Biochemist: What is the starting design, and what is it meant to bind?

Structural biologist: It is an 82-residue minibinder against an acetolactate synthase 3 regulatory subunit domain protein from Chromatiales. All the structures and changes in binding here come from computation, not experiment.

Biochemist: The target sequence is MNHTLRMTIQKVEGAIIRLLGLIERRGFSVTGMNAHADEAAQRVEITVHVNSSGRSIETLAKQIEKLYDVHSVACLTAAEPRPVLKESVAC

The starting binder is GIKFSEDDVQYVDSSKDGDYYRYVAFAKKGDENYLLILRVDENDNIISAQIIPVDNAEALFDYNKKRKELKRKFIKLLKKVQ

How does it sit?

Structural biologist: The binder's strands cover a target helix bearing I17 and L20, with salt bridges to the target's E24 and R25. A binder loop then follows the target strand through M33 and A35, sets its L60 among hydrophobic side chains, and reaches the target's E13.

Biochemist: What does Y63F do in that loop?

Structural biologist: It brings a large predicted gain and becomes the current lead. The tyrosine hydrogen-bonds to the backbone of the target's V12 and lies against V12 and E13. Phenylalanine settles instead among the target's I9, Q10, K11, A15, I16 and V44. Shedding the hydroxyl probably lets the ring enter this largely nonpolar pocket. The binder's F26 also picks up the target's I16 and M33.

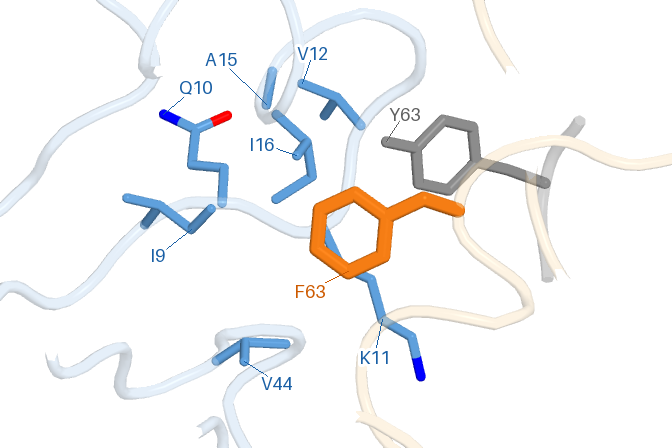
Y63F near target residues I9, V12, I16 and V44, with the old side chain gray, the new one orange and the target blue. Here and below, any dashes link polar atoms that lie close in one sampled model; the text goes by what most predictions agree on, which may be fewer bonds.

Biochemist: And the nearby charge reversal, K65E?

Structural biologist: It scores below the current lead and is dropped. Neither side chain touches the target steadily. The binder's A59 loses the target's A35, but the contacts offer no clear cause.

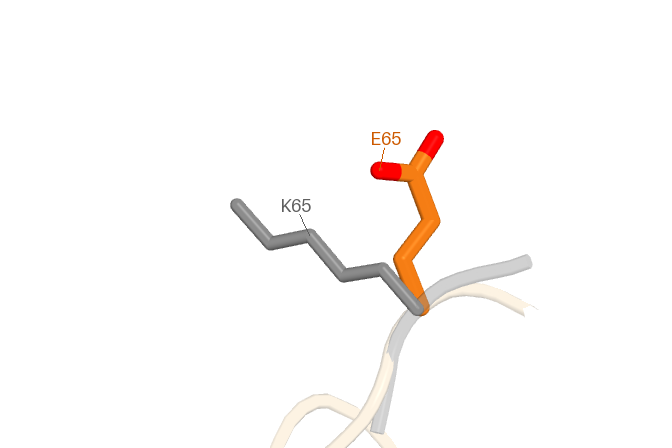
K65E, with no target residue close enough to draw.

Biochemist: What about F63Q?

Structural biologist: The calculation strongly disfavors it. Glutamine keeps no steady hold on the pocket the ring fills, and the binder's F26 leaves the target's I16 and M33. A flexible, polar side chain seems a poor replacement for a nonpolar ring here.

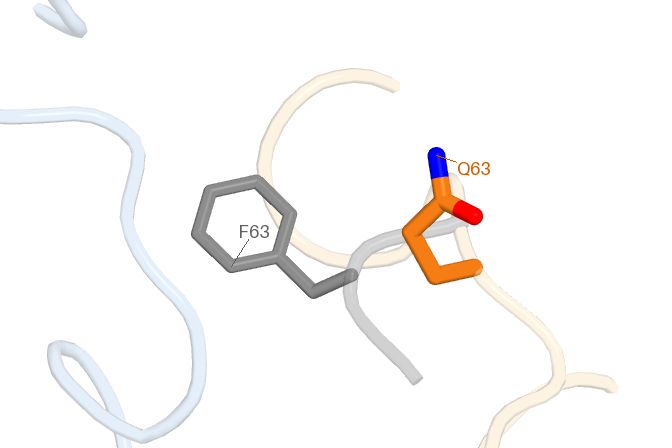
F63Q, with the old binder laid onto the new pose and no target residue close enough to draw.

Biochemist: How does R22P fare, in the binder's second strand?

Structural biologist: It is predicted to be very harmful. Arginine rests against the target's I17 and G21 and pairs with E24, despite the like charge of R25 nearby. Proline only grazes I17. It also lacks a backbone NH, so it may disturb the strand as well as removing the salt bridge.

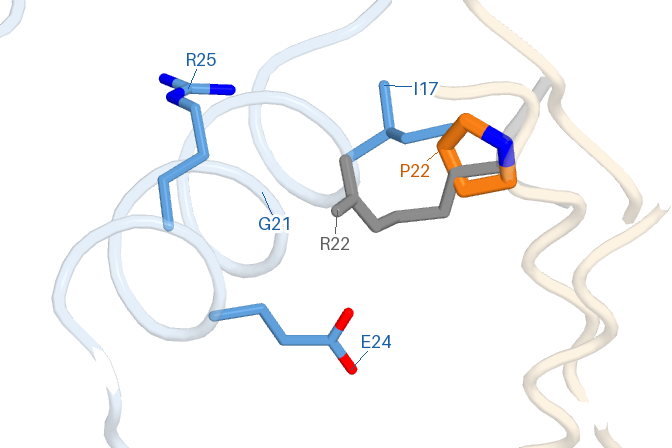
R22P beside target residues I17, G21, E24 and R25.

Biochemist: What happens with R67K, which keeps the charge?

Structural biologist: The predicted effect is positive, so the current lead is now Y63F/R67K. Both side chains form a salt bridge with the target's E13. What is new is a backbone hydrogen bond between the binder's F63 and that glutamate, so lysine may let the loop settle a little differently.

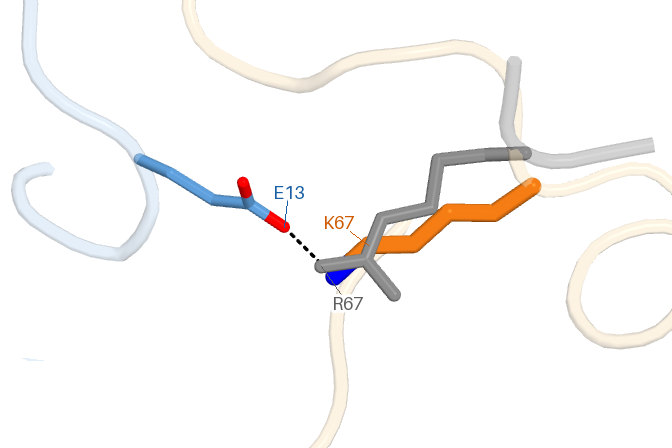
R67K with the target's E13.

Biochemist: And I52W, in the fourth strand?

Structural biologist: That is a large predicted loss. Tryptophan touches the target's V30 and T31, just as isoleucine does. However, hydrogen bonds from the binder's Q50 to the target's E24 and from the binder's N56 to the target's A35 disappear. The bulky ring may push its neighbors out of position.

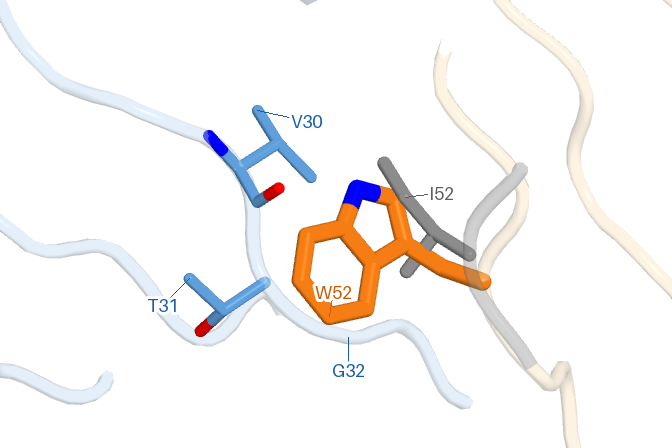
I52W against target residues V30, T31 and G32.

Biochemist: What does Y11V do in the first strand?

Structural biologist: It is disfavored by the calculation. Tyrosine leans on the target's I16, which valine seems too short to reach. New contacts appear along the target's G32 to N34, but the binder's I37 and Q50 both lose the target's E24. Tyrosine stays.

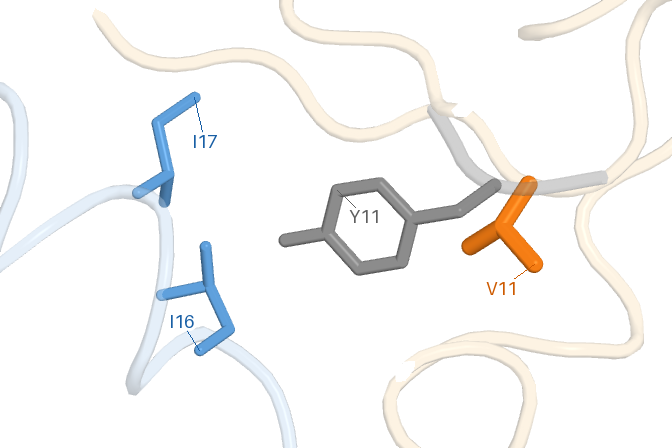
Y11V near the target's I16 and I17.

Biochemist: How does F63Q go with lysine now at binder position 67?

Structural biologist: It scores far below the current lead. Glutamine again gives up the pocket, along with the backbone hydrogen bond to the target's E13. The ring appears to matter in both backgrounds.

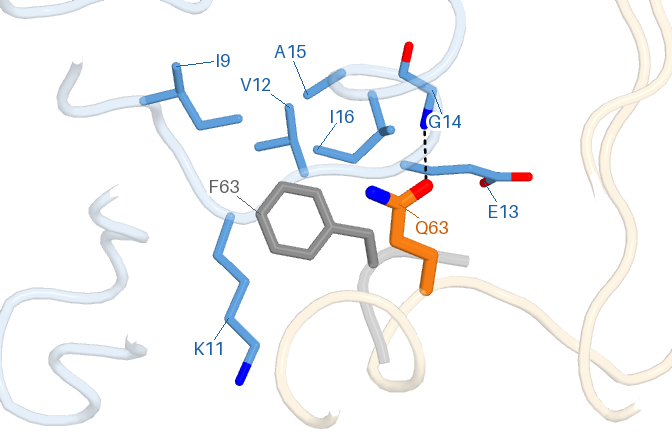
F63Q near target residues I9, K11, E13, A15 and I16.

Biochemist: L60I swaps one isomer for another. What is the result?

Structural biologist: The predicted effect is strongly negative. Leucine nestles among the target's I16, M33, A35 and I46, while isoleucine retains only I16. Isoleucine branches closer to the backbone, which probably spoils the fit even though size and hydrophobicity hardly change.

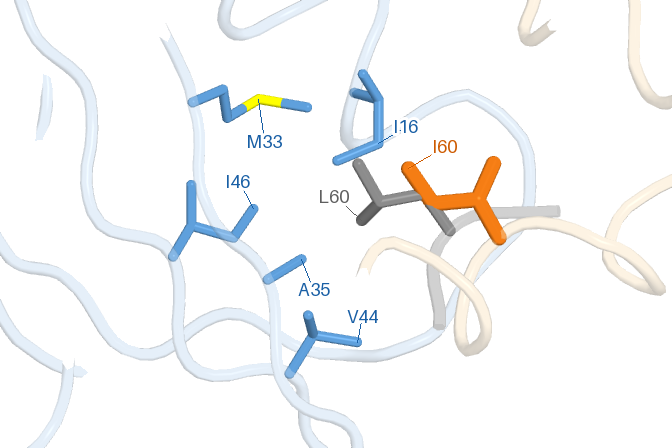
L60I among target residues I16, M33, A35, V44 and I46.

Biochemist: What about A57V in the same loop?

Structural biologist: It is predicted to be helpful and is kept, making the current lead A57V/Y63F/R67K. Alanine has no steady partner, whereas valine lies against the target's M33 and N34. Its extra methyl groups seem to close a gap beside that strand. The binder's L35 also gains the target's V30.

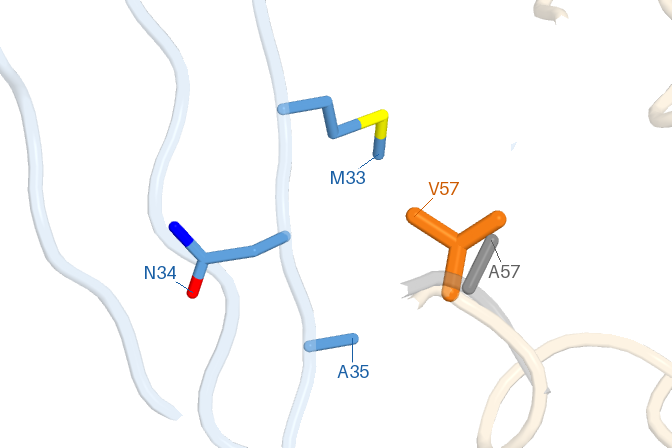
A57V beside target residues M33, N34 and A35.

Biochemist: And A59N?

Structural biologist: The calculation gives a large loss. Alanine tucks against the target's A35, H36, A37 and V44. Asparagine trades all of that for a backbone hydrogen bond to the target's K11, and the binder's V57 loses the target's M33. The space may be too tight for it.

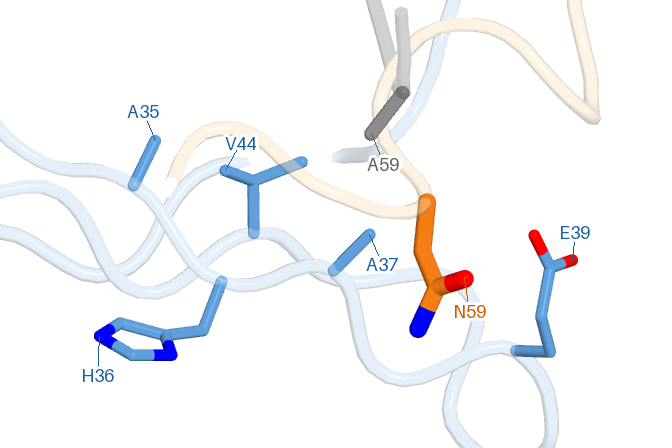
A59N near target residues A35, H36, A37 and V44.

Biochemist: How does the nonpolar A59L compare with the current lead?

Structural biologist: It scores far below it. Leucine also abandons alanine's niche and touches the target's I16 instead. With both a polar and a nonpolar replacement displaced, size is the likelier problem.

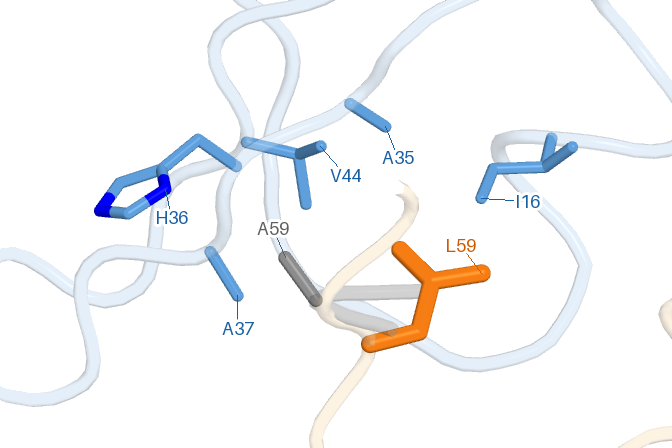
A59L near target residues I16, A35, H36, A37 and V44.

Biochemist: What about K67R, restoring the original residue?

Structural biologist: It is predicted to be harmless, with essentially no change, and the current lead keeps lysine. Arginine only brushes the target's E13, where lysine forms a salt bridge. The contacts don't explain the tie, but lysine's earlier advantage is either modest or dependent on the rest of the loop.

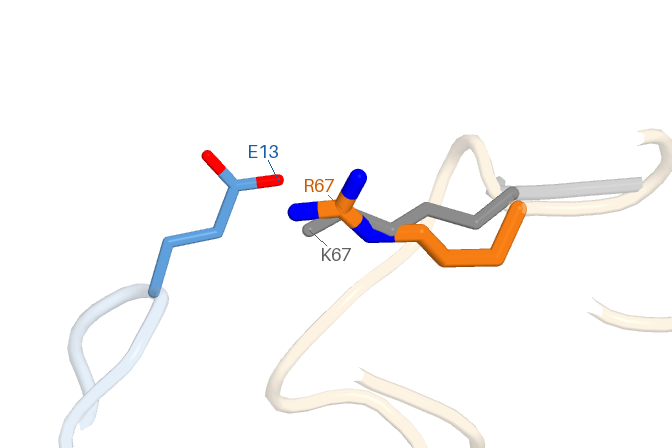
K67R with the target's E13.

Biochemist: What does D13N do in the binder's first strand?

Structural biologist: It is heavily disfavored by the calculation. Aspartate rests on the target's I17, while asparagine hydrogen-bonds to the target's E13. The binder's Y11 turns to that glutamate too, and both it and the binder's F26 lose the target's I16. The new polar bonds may come at the expense of hydrophobic packing.

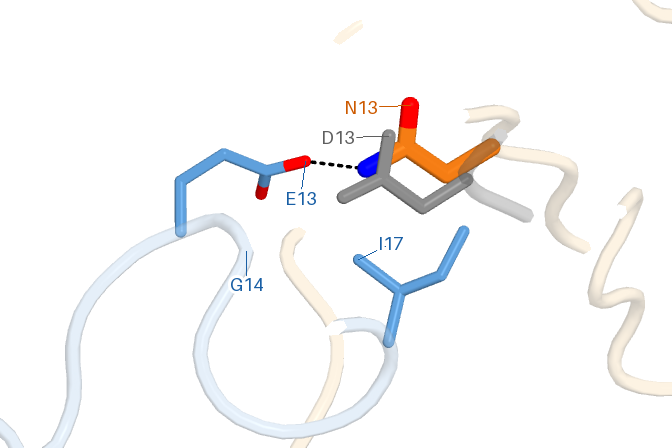
Binder mutation D13N near the target's E13, G14 and I17.

Biochemist: And V57L?

Structural biologist: The predicted loss is large. Leucine keeps the target's M33 but not N34, and the whole binder shifts, taking its Y11 and F26 off the target's I16. Alanine seems too small for this spot and leucine too long.

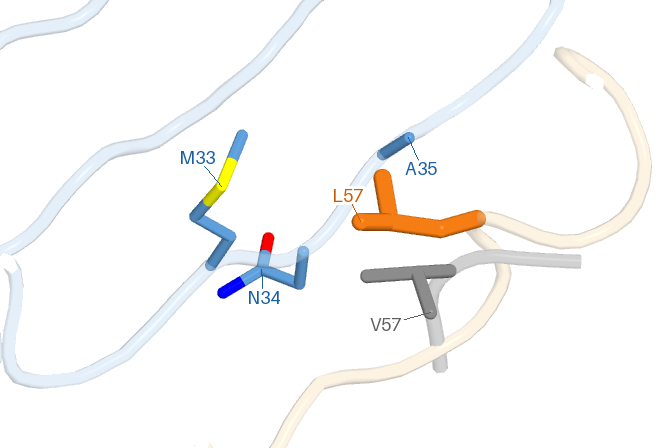
V57L beside target residues M33, N34 and A35.

Biochemist: What happens next door with N56L?

Structural biologist: Its predicted effect is sharply negative. The asparagine's backbone hydrogen-bonds to the backbone of the target's A35, which leucine scarcely reaches. The binder's V57 and A59 lose contacts along the same strand. Since the bond belongs to the backbone, asparagine probably helps by supporting the loop's shape.

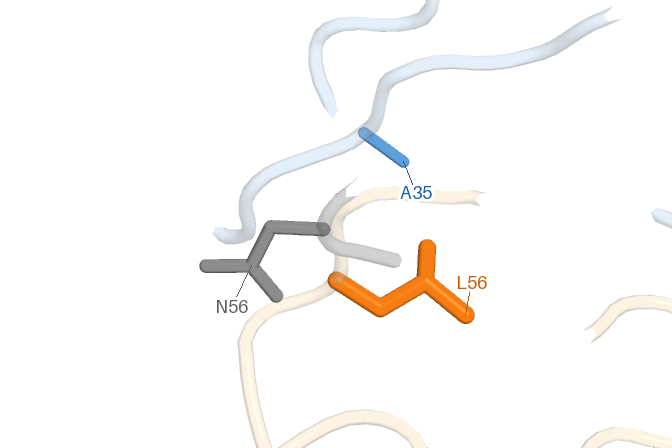
N56L beside the target's A35.

Biochemist: How about F26M, in the second strand?

Structural biologist: It falls far below the current lead in the calculation. Phenylalanine spans the target's I16 and M33, but methionine finds no steady contact. The binder's F61 moves onto I16 as its Y11 leaves. A broad, rigid ring seems to fill this space better than a flexible chain.

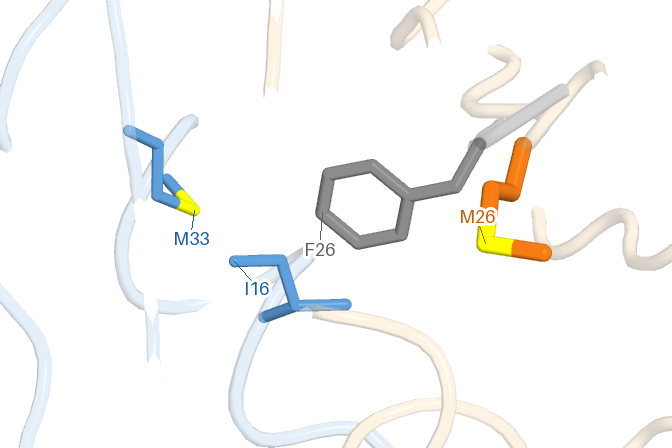
F26M near the target's I16 and M33.

Biochemist: And D62M in the loop?

Structural biologist: It is predicted to be harmful. Aspartate forms a salt bridge with the target's K11, and uncharged methionine offers no lasting contact in its place. The binder's Y11 and F26 also lose the target's I16, so the charge pair may help hold the binder in register.

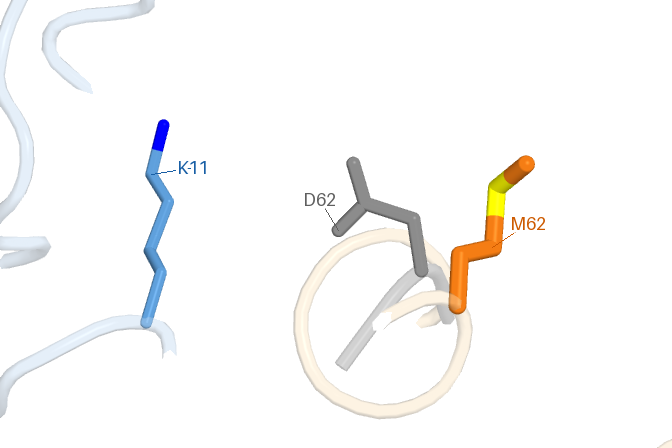
D62M near the target's K11.

Biochemist: What does Y11L do?

Structural biologist: The calculation strongly disfavors it. Like valine, leucine fails to keep tyrosine's contact with the target's I16. The binder also moves, its S15 leaving the target's I17 and its D17 losing the salt bridge to the target's R25. Neither aliphatic replacement seems to supply the ring's reach.

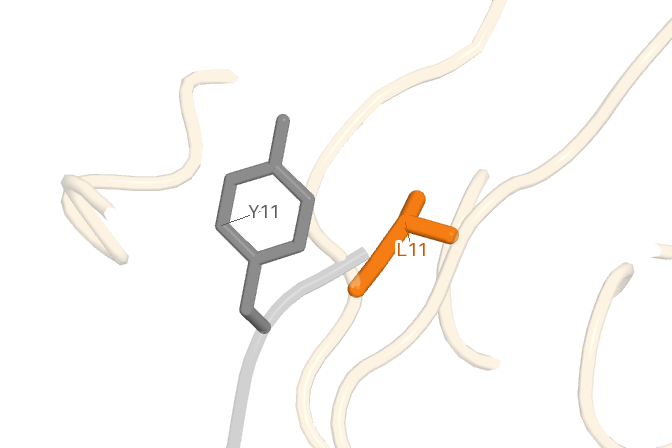
Y11L, with the old binder laid onto the new pose and no target residue close enough to draw.

Biochemist: Which design comes out best overall?

Structural biologist: A57V/Y63F/R67K scores far above the starting design, and its interface is predicted with confidence. Its sequence is GIKFSEDDVQYVDSSKDGDYYRYVAFAKKGDENYLLILRVDENDNIISAQIIPVDNVEALFDFNKKKKELKRKFIKLLKKVQ

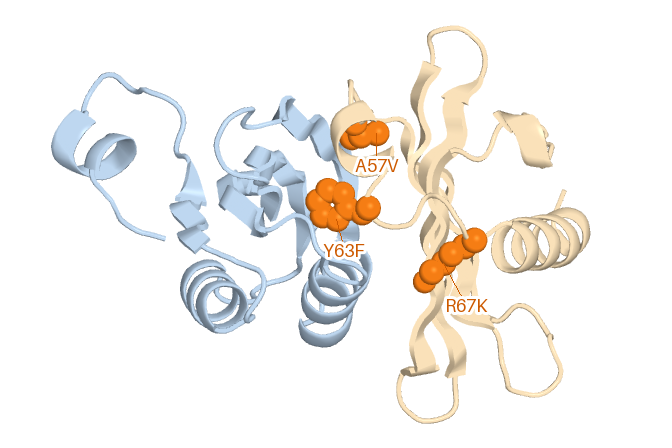
The final complex, with the target pale blue, the binder pale orange and the side chains changed by A57V/Y63F/R67K as orange spheres.

Biochemist: So what does this target want from a binder?

Structural biologist: The predictions favor a close hydrophobic fit around the target's I16, supplied by the binder's Y11, F26, L60 and F63. That means aromatic rings at 11 and 26, leucine at 60, and a ring without a hydroxyl at 63.

Along the target strand from V30 to A37, they favor carefully sized binder residues: isoleucine over tryptophan at 52, valine at 57 and alanine at 59, with asparagine at 56 where the backbones pair.

Around that core, they favor keeping the binder's R22 opposite the target's E24, its D62 opposite the target's K11, and aspartate at binder position 13. Lysine at 67 pairs with the target's E13, though arginine does as well in the final background.

The changes to avoid, by these calculations, are extra bulk at binder positions 52, 57 and 59, a polar side chain in the F63 pocket, proline at 22, glutamate at 65, and swaps that trade snug packing for a new hydrogen bond.